The starting design is a nanobody modelled against a largely helical, acidic face of a Vibrionaceae MmcQ/YjbR family DNA-binding protein. All structures and binding effects described here are computed, not measured.

Target sequence: MCDEESRVIRNEYIDYLLAKPCCEDSFPFGPEAHVFKVFNKMFALIGYRNEQLSITLKAAPEDVTFLTEEFTSIERGYHMNKKHWITITPSSDITVSMIEAWIDDSYSLVTSKLTKLEKSQIKK

Starting nanobody: ELQLVESGGGLVQAGGSLTVSCAASGFLSRFRVVGWSRQAPGKERELVAMIRSGGSTEYADTVEGRFTISRDNAKNTLYLQMNSLKPEDTAMYYCVASFGFMAMRNLEGFRYWGQGTQVTVSG

Numbering is sequential along each chain, and all mutations are in the binder. In CDR1, Ser29 hydrogen-bonds to target Glu70, while Arg30 and Arg32 form salt bridges. CDR2's Ser53 rests on target Phe66. CDR3 lays Phe99, Phe101 and Met102 along the target's Met98 to Ser108 stretch, where binder Arg111 and Tyr112 add polar contacts.

The first variant combines F31V, S53Y and M102G. Binder Phe31 grazes target Phe66, Ser53 rests on it, and Met102 meets target Asp105 and Ser108. Is this variant predicted to bind less well than the starting design?

Yes, it is predicted to bind far less well. No reliable pose emerges, and no single mutation can be blamed.

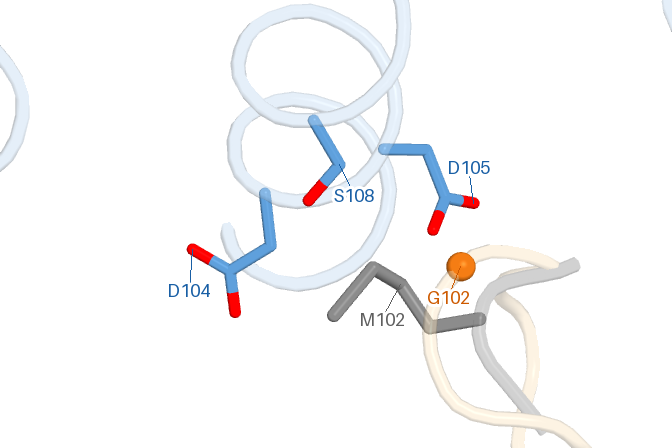
M102G is shown with target Asp104, Asp105 and Ser108, the old residue gray, the new orange and the target's blue. Only one of the repeated predictions is pictured each time, with dashes for its possible hydrogen bonds; some don't hold up in repeat predictions, and the text doesn't count them.

R111K replaces an arginine that forms a salt bridge with target Asp104. True or false: this variant and the starting design are predicted to bind about equally?

False; the variant is predicted to bind better and becomes the incumbent, the design that further mutations build on. Lys111 makes no steady contact, so the contacts leave the gain unexplained.

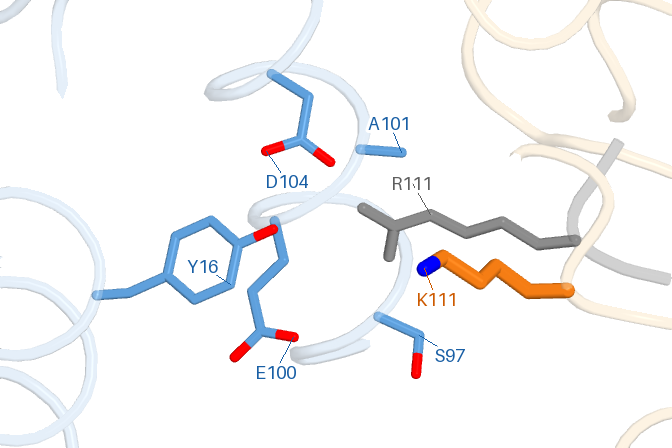
R111K is shown with target Tyr16, Ser97, Glu100 and Asp104.

R30L replaces an arginine that lies against target Phe71 and pairs with target Glu70 and Asp93. Where does its predicted binding stand relative to the incumbent's?

Far behind. Leu30 finds no lasting partner, and binder Ser29 loses its hydrogen bond. This acidic patch probably needs the positive charge.

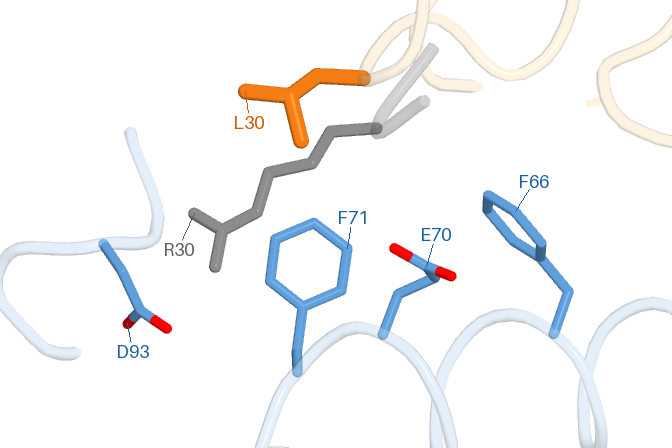
R30L is shown with target Glu70, Phe71 and Asp93.

R32G removes a side chain that pairs with target Glu62 and Asp63 and leans on target Phe66. Is predicted binding diminished?

No; it is enhanced, and R32G is kept. Gly32 makes no steady contact and binder Ser29 loses its hydrogen bond, but binder Phe101 now reaches target Phe66 and Leu67. Removing the arginine may let that ring settle against these hydrophobic residues.

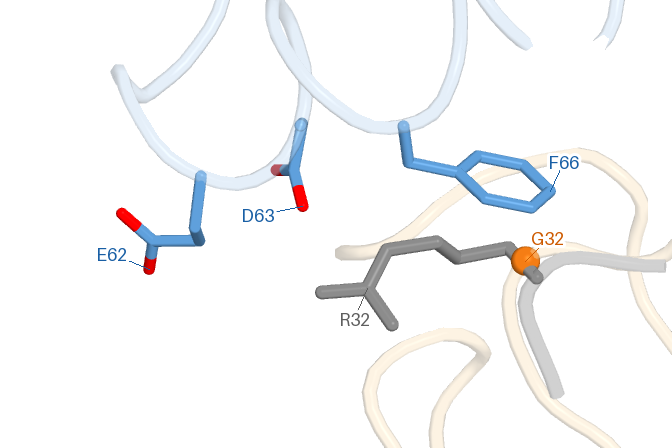
R32G is shown with target Glu62, Asp63 and Phe66.

G100H adds a side chain where glycine only brushes target Ala101, Trp102 and Asp105. Is this variant expected to bind less well than the incumbent?

Yes, its predicted binding is weaker. His100 hydrogen-bonds to target Asp105 and the Ala101 backbone, while binder Phe101 loses its packing with Asp105 and Met102 its backbone bond there. The bulky ring may crowd the loop against the helix.

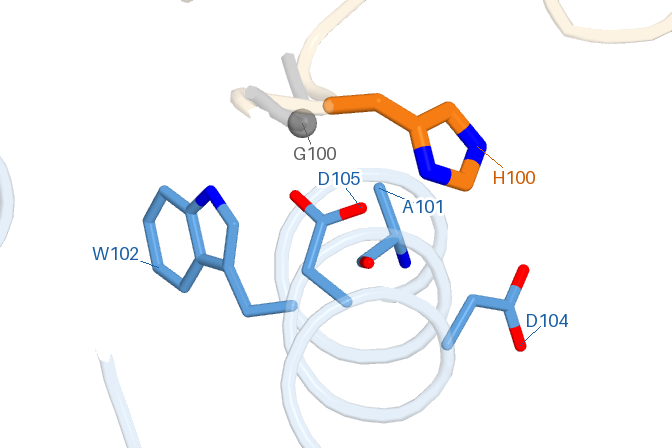
G100H is shown with target Ala101, Asp104 and Asp105.

R30G strips away the side chain that engages target Glu70, Phe71 and Asp93. True or false: predicted binding stays about the same?

False; it is predicted to worsen. Gly30 merely grazes target Phe66, which again suggests that the arginine's salt bridges matter.

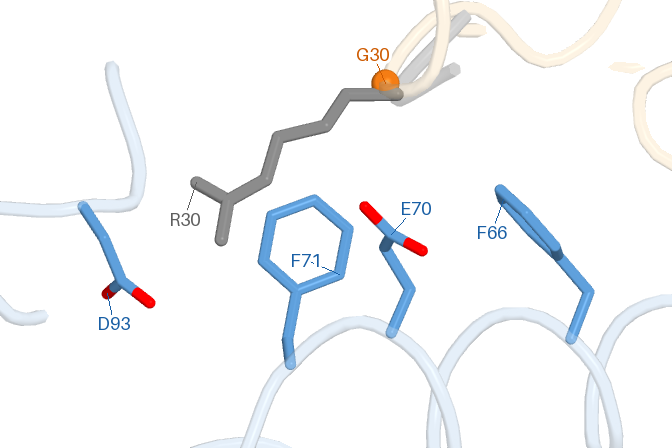
R30G is shown with target Phe66, Glu70, Phe71 and Asp93.

R30L, G32R and Y112T come together. Binder Arg30 holds target Glu70, Phe71 and Asp93, Gly32 has no steady partner, and Tyr112 skims target Ser97. Where does this variant stand in predicted binding?

Far behind the incumbent. Leu30 keeps only target Phe71, and Thr112 has no lasting contact. Arg32 regains target Asp63 and Phe66 as binder Phe101 leaves target Phe66 and Leu67, suggesting that the two side chains compete for space.

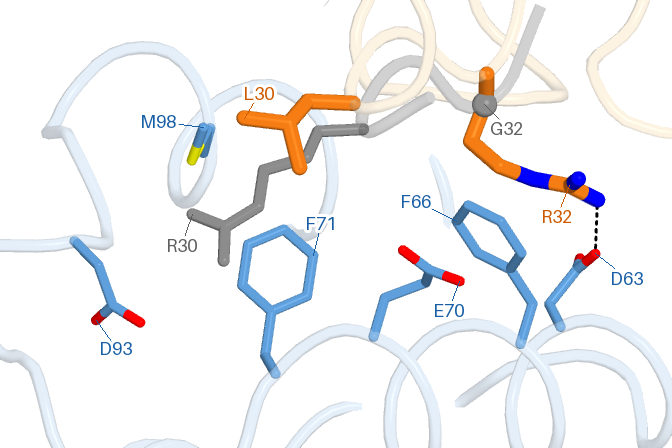
R30L and G32R are shown with target Asp63, Phe66, Glu70 and Phe71.

Another variant carries S29I, F101T and M102L. Binder Ser29 brushes target Phe66 and Glu70; Phe101 nestles among target Asp63, Phe66, Leu67 and Asp105; Met102 meets target Asp105 and Ser108. Is predicted binding diminished?

Yes, greatly, and the nanobody has no dependable pose. Losing the aromatic ring is a plausible cause, though it is not isolated.

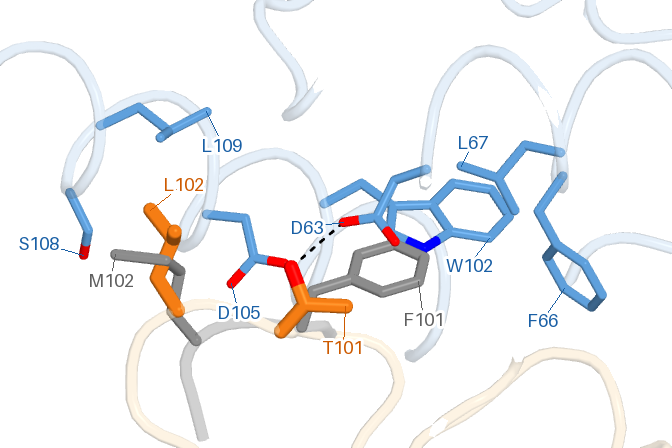
F101T and M102L are shown with target Phe66, Leu67, Asp105 and Ser108.

S29K puts a positive charge where serine lightly touches target Phe66 and Glu70. Is this variant predicted to bind less well than the incumbent?

No, comparable binding is predicted, and the incumbent stays. Lys29 lies against Glu70 without forming a salt bridge, which may be why it adds little.

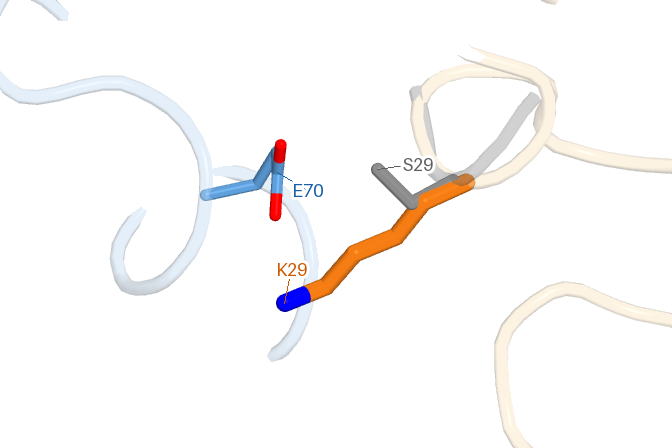
S29K is shown with target Glu70.

R30L, G100S and N106D alter the arginine at target Glu70, Phe71 and Asp93, the glycine near target Asp105, and an asparagine without steady contacts. True or false: predicted binding roughly matches the incumbent's?

False; it is predicted to be far worse. Ser100 hydrogen-bonds to target Asp105, Asp106 stays unengaged, and Leu30 touches target Phe71 and Met98. The lost salt bridges are the likeliest cause, since R30L alone is also very costly.

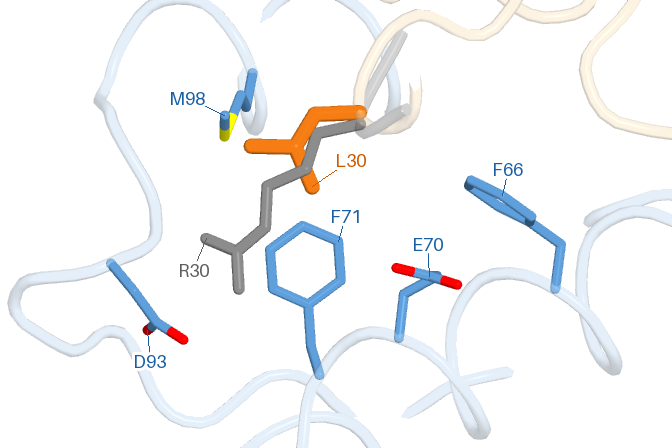
R30L is shown with target Glu70, Phe71, Asp93 and Met98.

S29R, G100S and M104G change the serine grazing target Phe66 and Glu70, the glycine near target Asp105, and a methionine with no steady partner. Where does this variant stand in predicted binding?

Ahead of the incumbent, so all three mutations carry forward. Arg29 forms a salt bridge with target Glu70, Ser100 hydrogen-bonds to target Asp105, and Gly104 stays unengaged. Binder Phe99, Phe101 and Met102 gain contact with target Ser97, Trp102 and Leu109, respectively. The same Asp105 contacts go as with G100H, so those losses alone cannot explain histidine's result. The added charge and resettled loop may both help, but the credit cannot be divided.

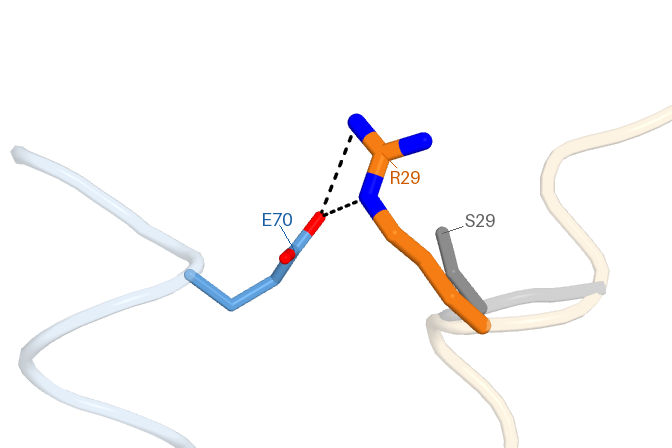
S29R is shown with target Glu70.

R29M swaps the arginine paired with target Glu70 for a long, neutral side chain. Is predicted binding diminished?

Yes, sharply. Met29 has no steady contact, and although binder Phe31 gains target Phe66, binder Arg30 loses its packing and its bridge to target Asp93. In this design, Arg29 appears to help seat its neighbor.

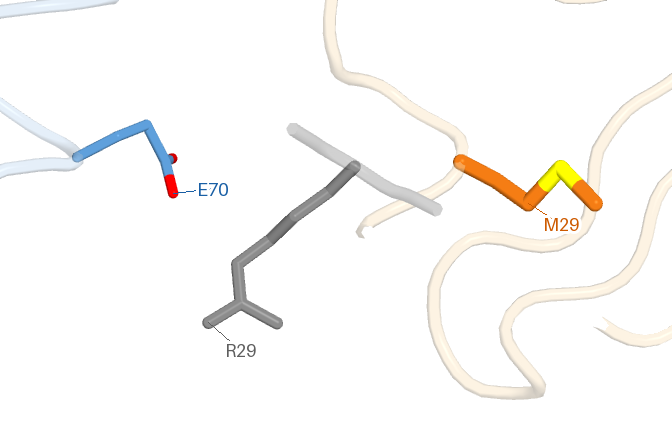
R29M is shown with target Glu70.

F99V, S100T and K111T arrive together. Binder Phe99 contacts target Ser97, Met98 and Trp102, Ser100 bonds to target Asp105, and Lys111 skims target Tyr16 and Asp104. Is this variant expected to bind less well than the incumbent?

Yes, its predicted binding is much weaker, with no trustworthy pose. Adjacent beta-branched residues might distort CDR3, but there are no contacts to confirm this.

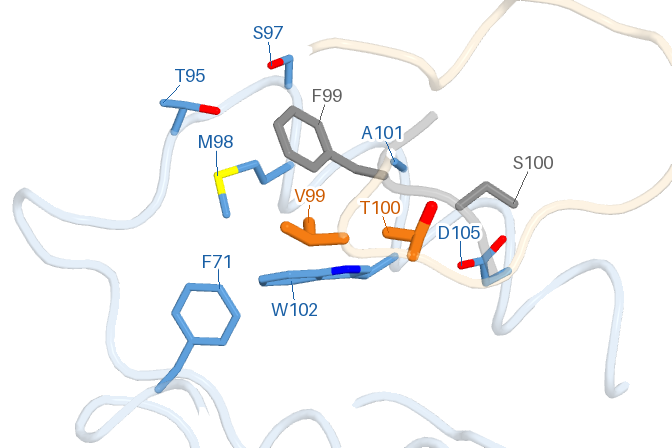
F99V and S100T are shown with target Ser97, Met98, Trp102 and Asp105.

R29I puts a branched hydrophobic residue in place of the arginine paired with target Glu70. True or false: variant and incumbent are predicted to bind about equally?

False; the variant is predicted to bind far worse. Ile29 finds no partner, and binder Arg30 loses the same contacts as with methionine. Hydrophobic side chains seem ill suited to this spot beside a carboxylate.

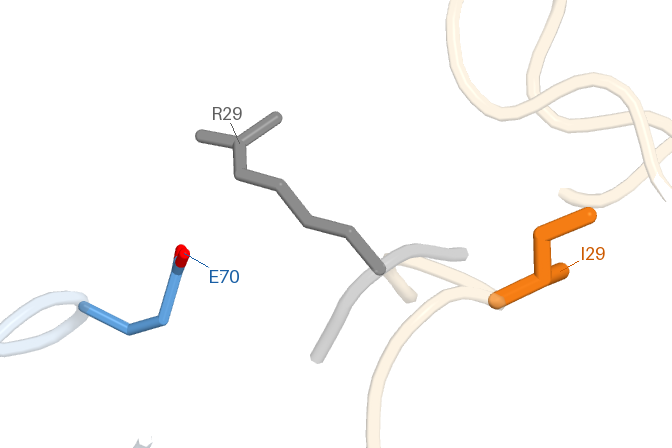
R29I is shown with target Glu70.

R30K, S53T and F101S span all three loops. Binder Arg30 engages target Glu70, Phe71 and Asp93, Ser53 touches target Phe66, and Phe101 sits among target Asp63, Phe66, Leu67 and Trp102. Where does predicted binding stand?

Far behind the incumbent's. Lys30 retains only target Phe71, while Thr53 keeps Phe66. Ser101 hydrogen-bonds to target Asp63 and Asp105, which probably cannot offset the missing salt bridges and aromatic packing.

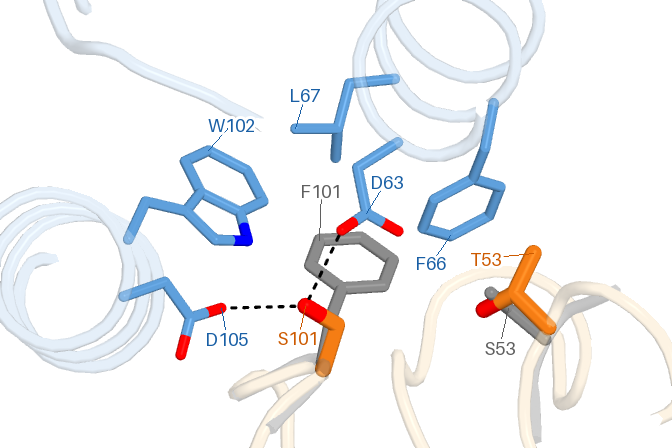
F101S and S53T are shown with target Asp63, Phe66 and Asp105.

R30Q, F99S and K111R replace the arginine bridging target Glu70 and Asp93, the phenylalanine on target Ser97 and Met98, and the lysine near target Tyr16 and Asp104. Is predicted binding diminished?

Yes, greatly. Gln30 touches target Phe71 and bonds to the Glu70 backbone, and Ser99 keeps target Met98 and Trp102. Arg111 gains salt bridges to target Glu100 and Asp104, apparently too little to repay the lost CDR1 charge and CDR3 ring.

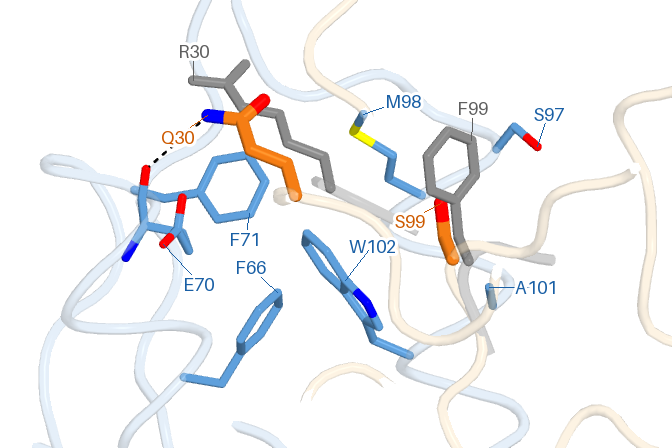
F99S and R30Q are shown with target Glu70, Phe71, Met98 and Trp102.

R30E, S53V and F101N change the arginine paired with target Glu70 and Asp93, the serine on target Phe66, and the ring against target Phe66, Leu67 and Trp102. Is this variant predicted to bind less well than the incumbent?

Yes, its predicted binding is far weaker. Glu30 brings a like charge near target Glu70, Val53 keeps Phe66, and Asn101 loses Leu67 and Trp102. Repulsion and reduced hydrophobic burial probably both contribute.

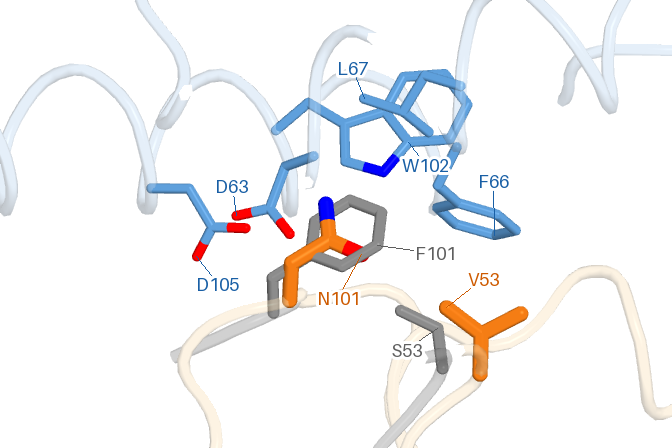
F101N and S53V are shown with target Asp63, Phe66, Leu67 and Trp102.

The best design overall carries S29R, R32G, G100S, M104G and R111K. It is predicted to bind far better than the start, with a confidently modelled interface.

Final sequence: ELQLVESGGGLVQAGGSLTVSCAASGFLRRFGVVGWSRQAPGKERELVAMIRSGGSTEYADTVEGRFTISRDNAKNTLYLQMNSLKPEDTAMYYCVASFSFMAGRNLEGFKYWGQGTQVTVSG

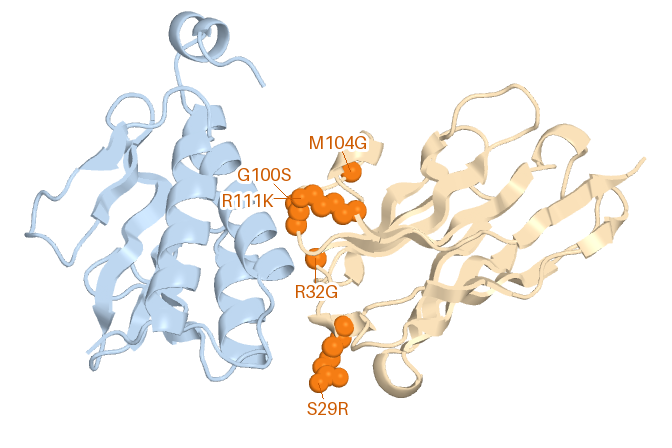
The final complex shows the target in pale blue, the binder in pale orange and the changed side chains as orange spheres.

The predictions favor arginines at binder positions 29 and 30, both facing target Glu70, with Arg30 also reaching target Phe71 and Asp93. Single mutations support both. In CDR3, they favor phenylalanine at 99 against target Met98, a small residue such as serine at 100 beside target Asp105, phenylalanine at 101 against target Phe66, Leu67 and Trp102, and methionine at 102 along target Ser108 and Leu109, though this evidence comes mostly from combined mutations. Binder Ser53 and Tyr112 complete the interface at target Phe66 and Ser97.

The predictions disfavor hydrophobic residues at binder position 29, replacing Arg30, histidine at 100 and, less certainly, small side chains at 99 and 101. Nor does every salt bridge to this acidic target help: glycine at 32 and lysine at 111 each give better predicted binding than an arginine that forms one.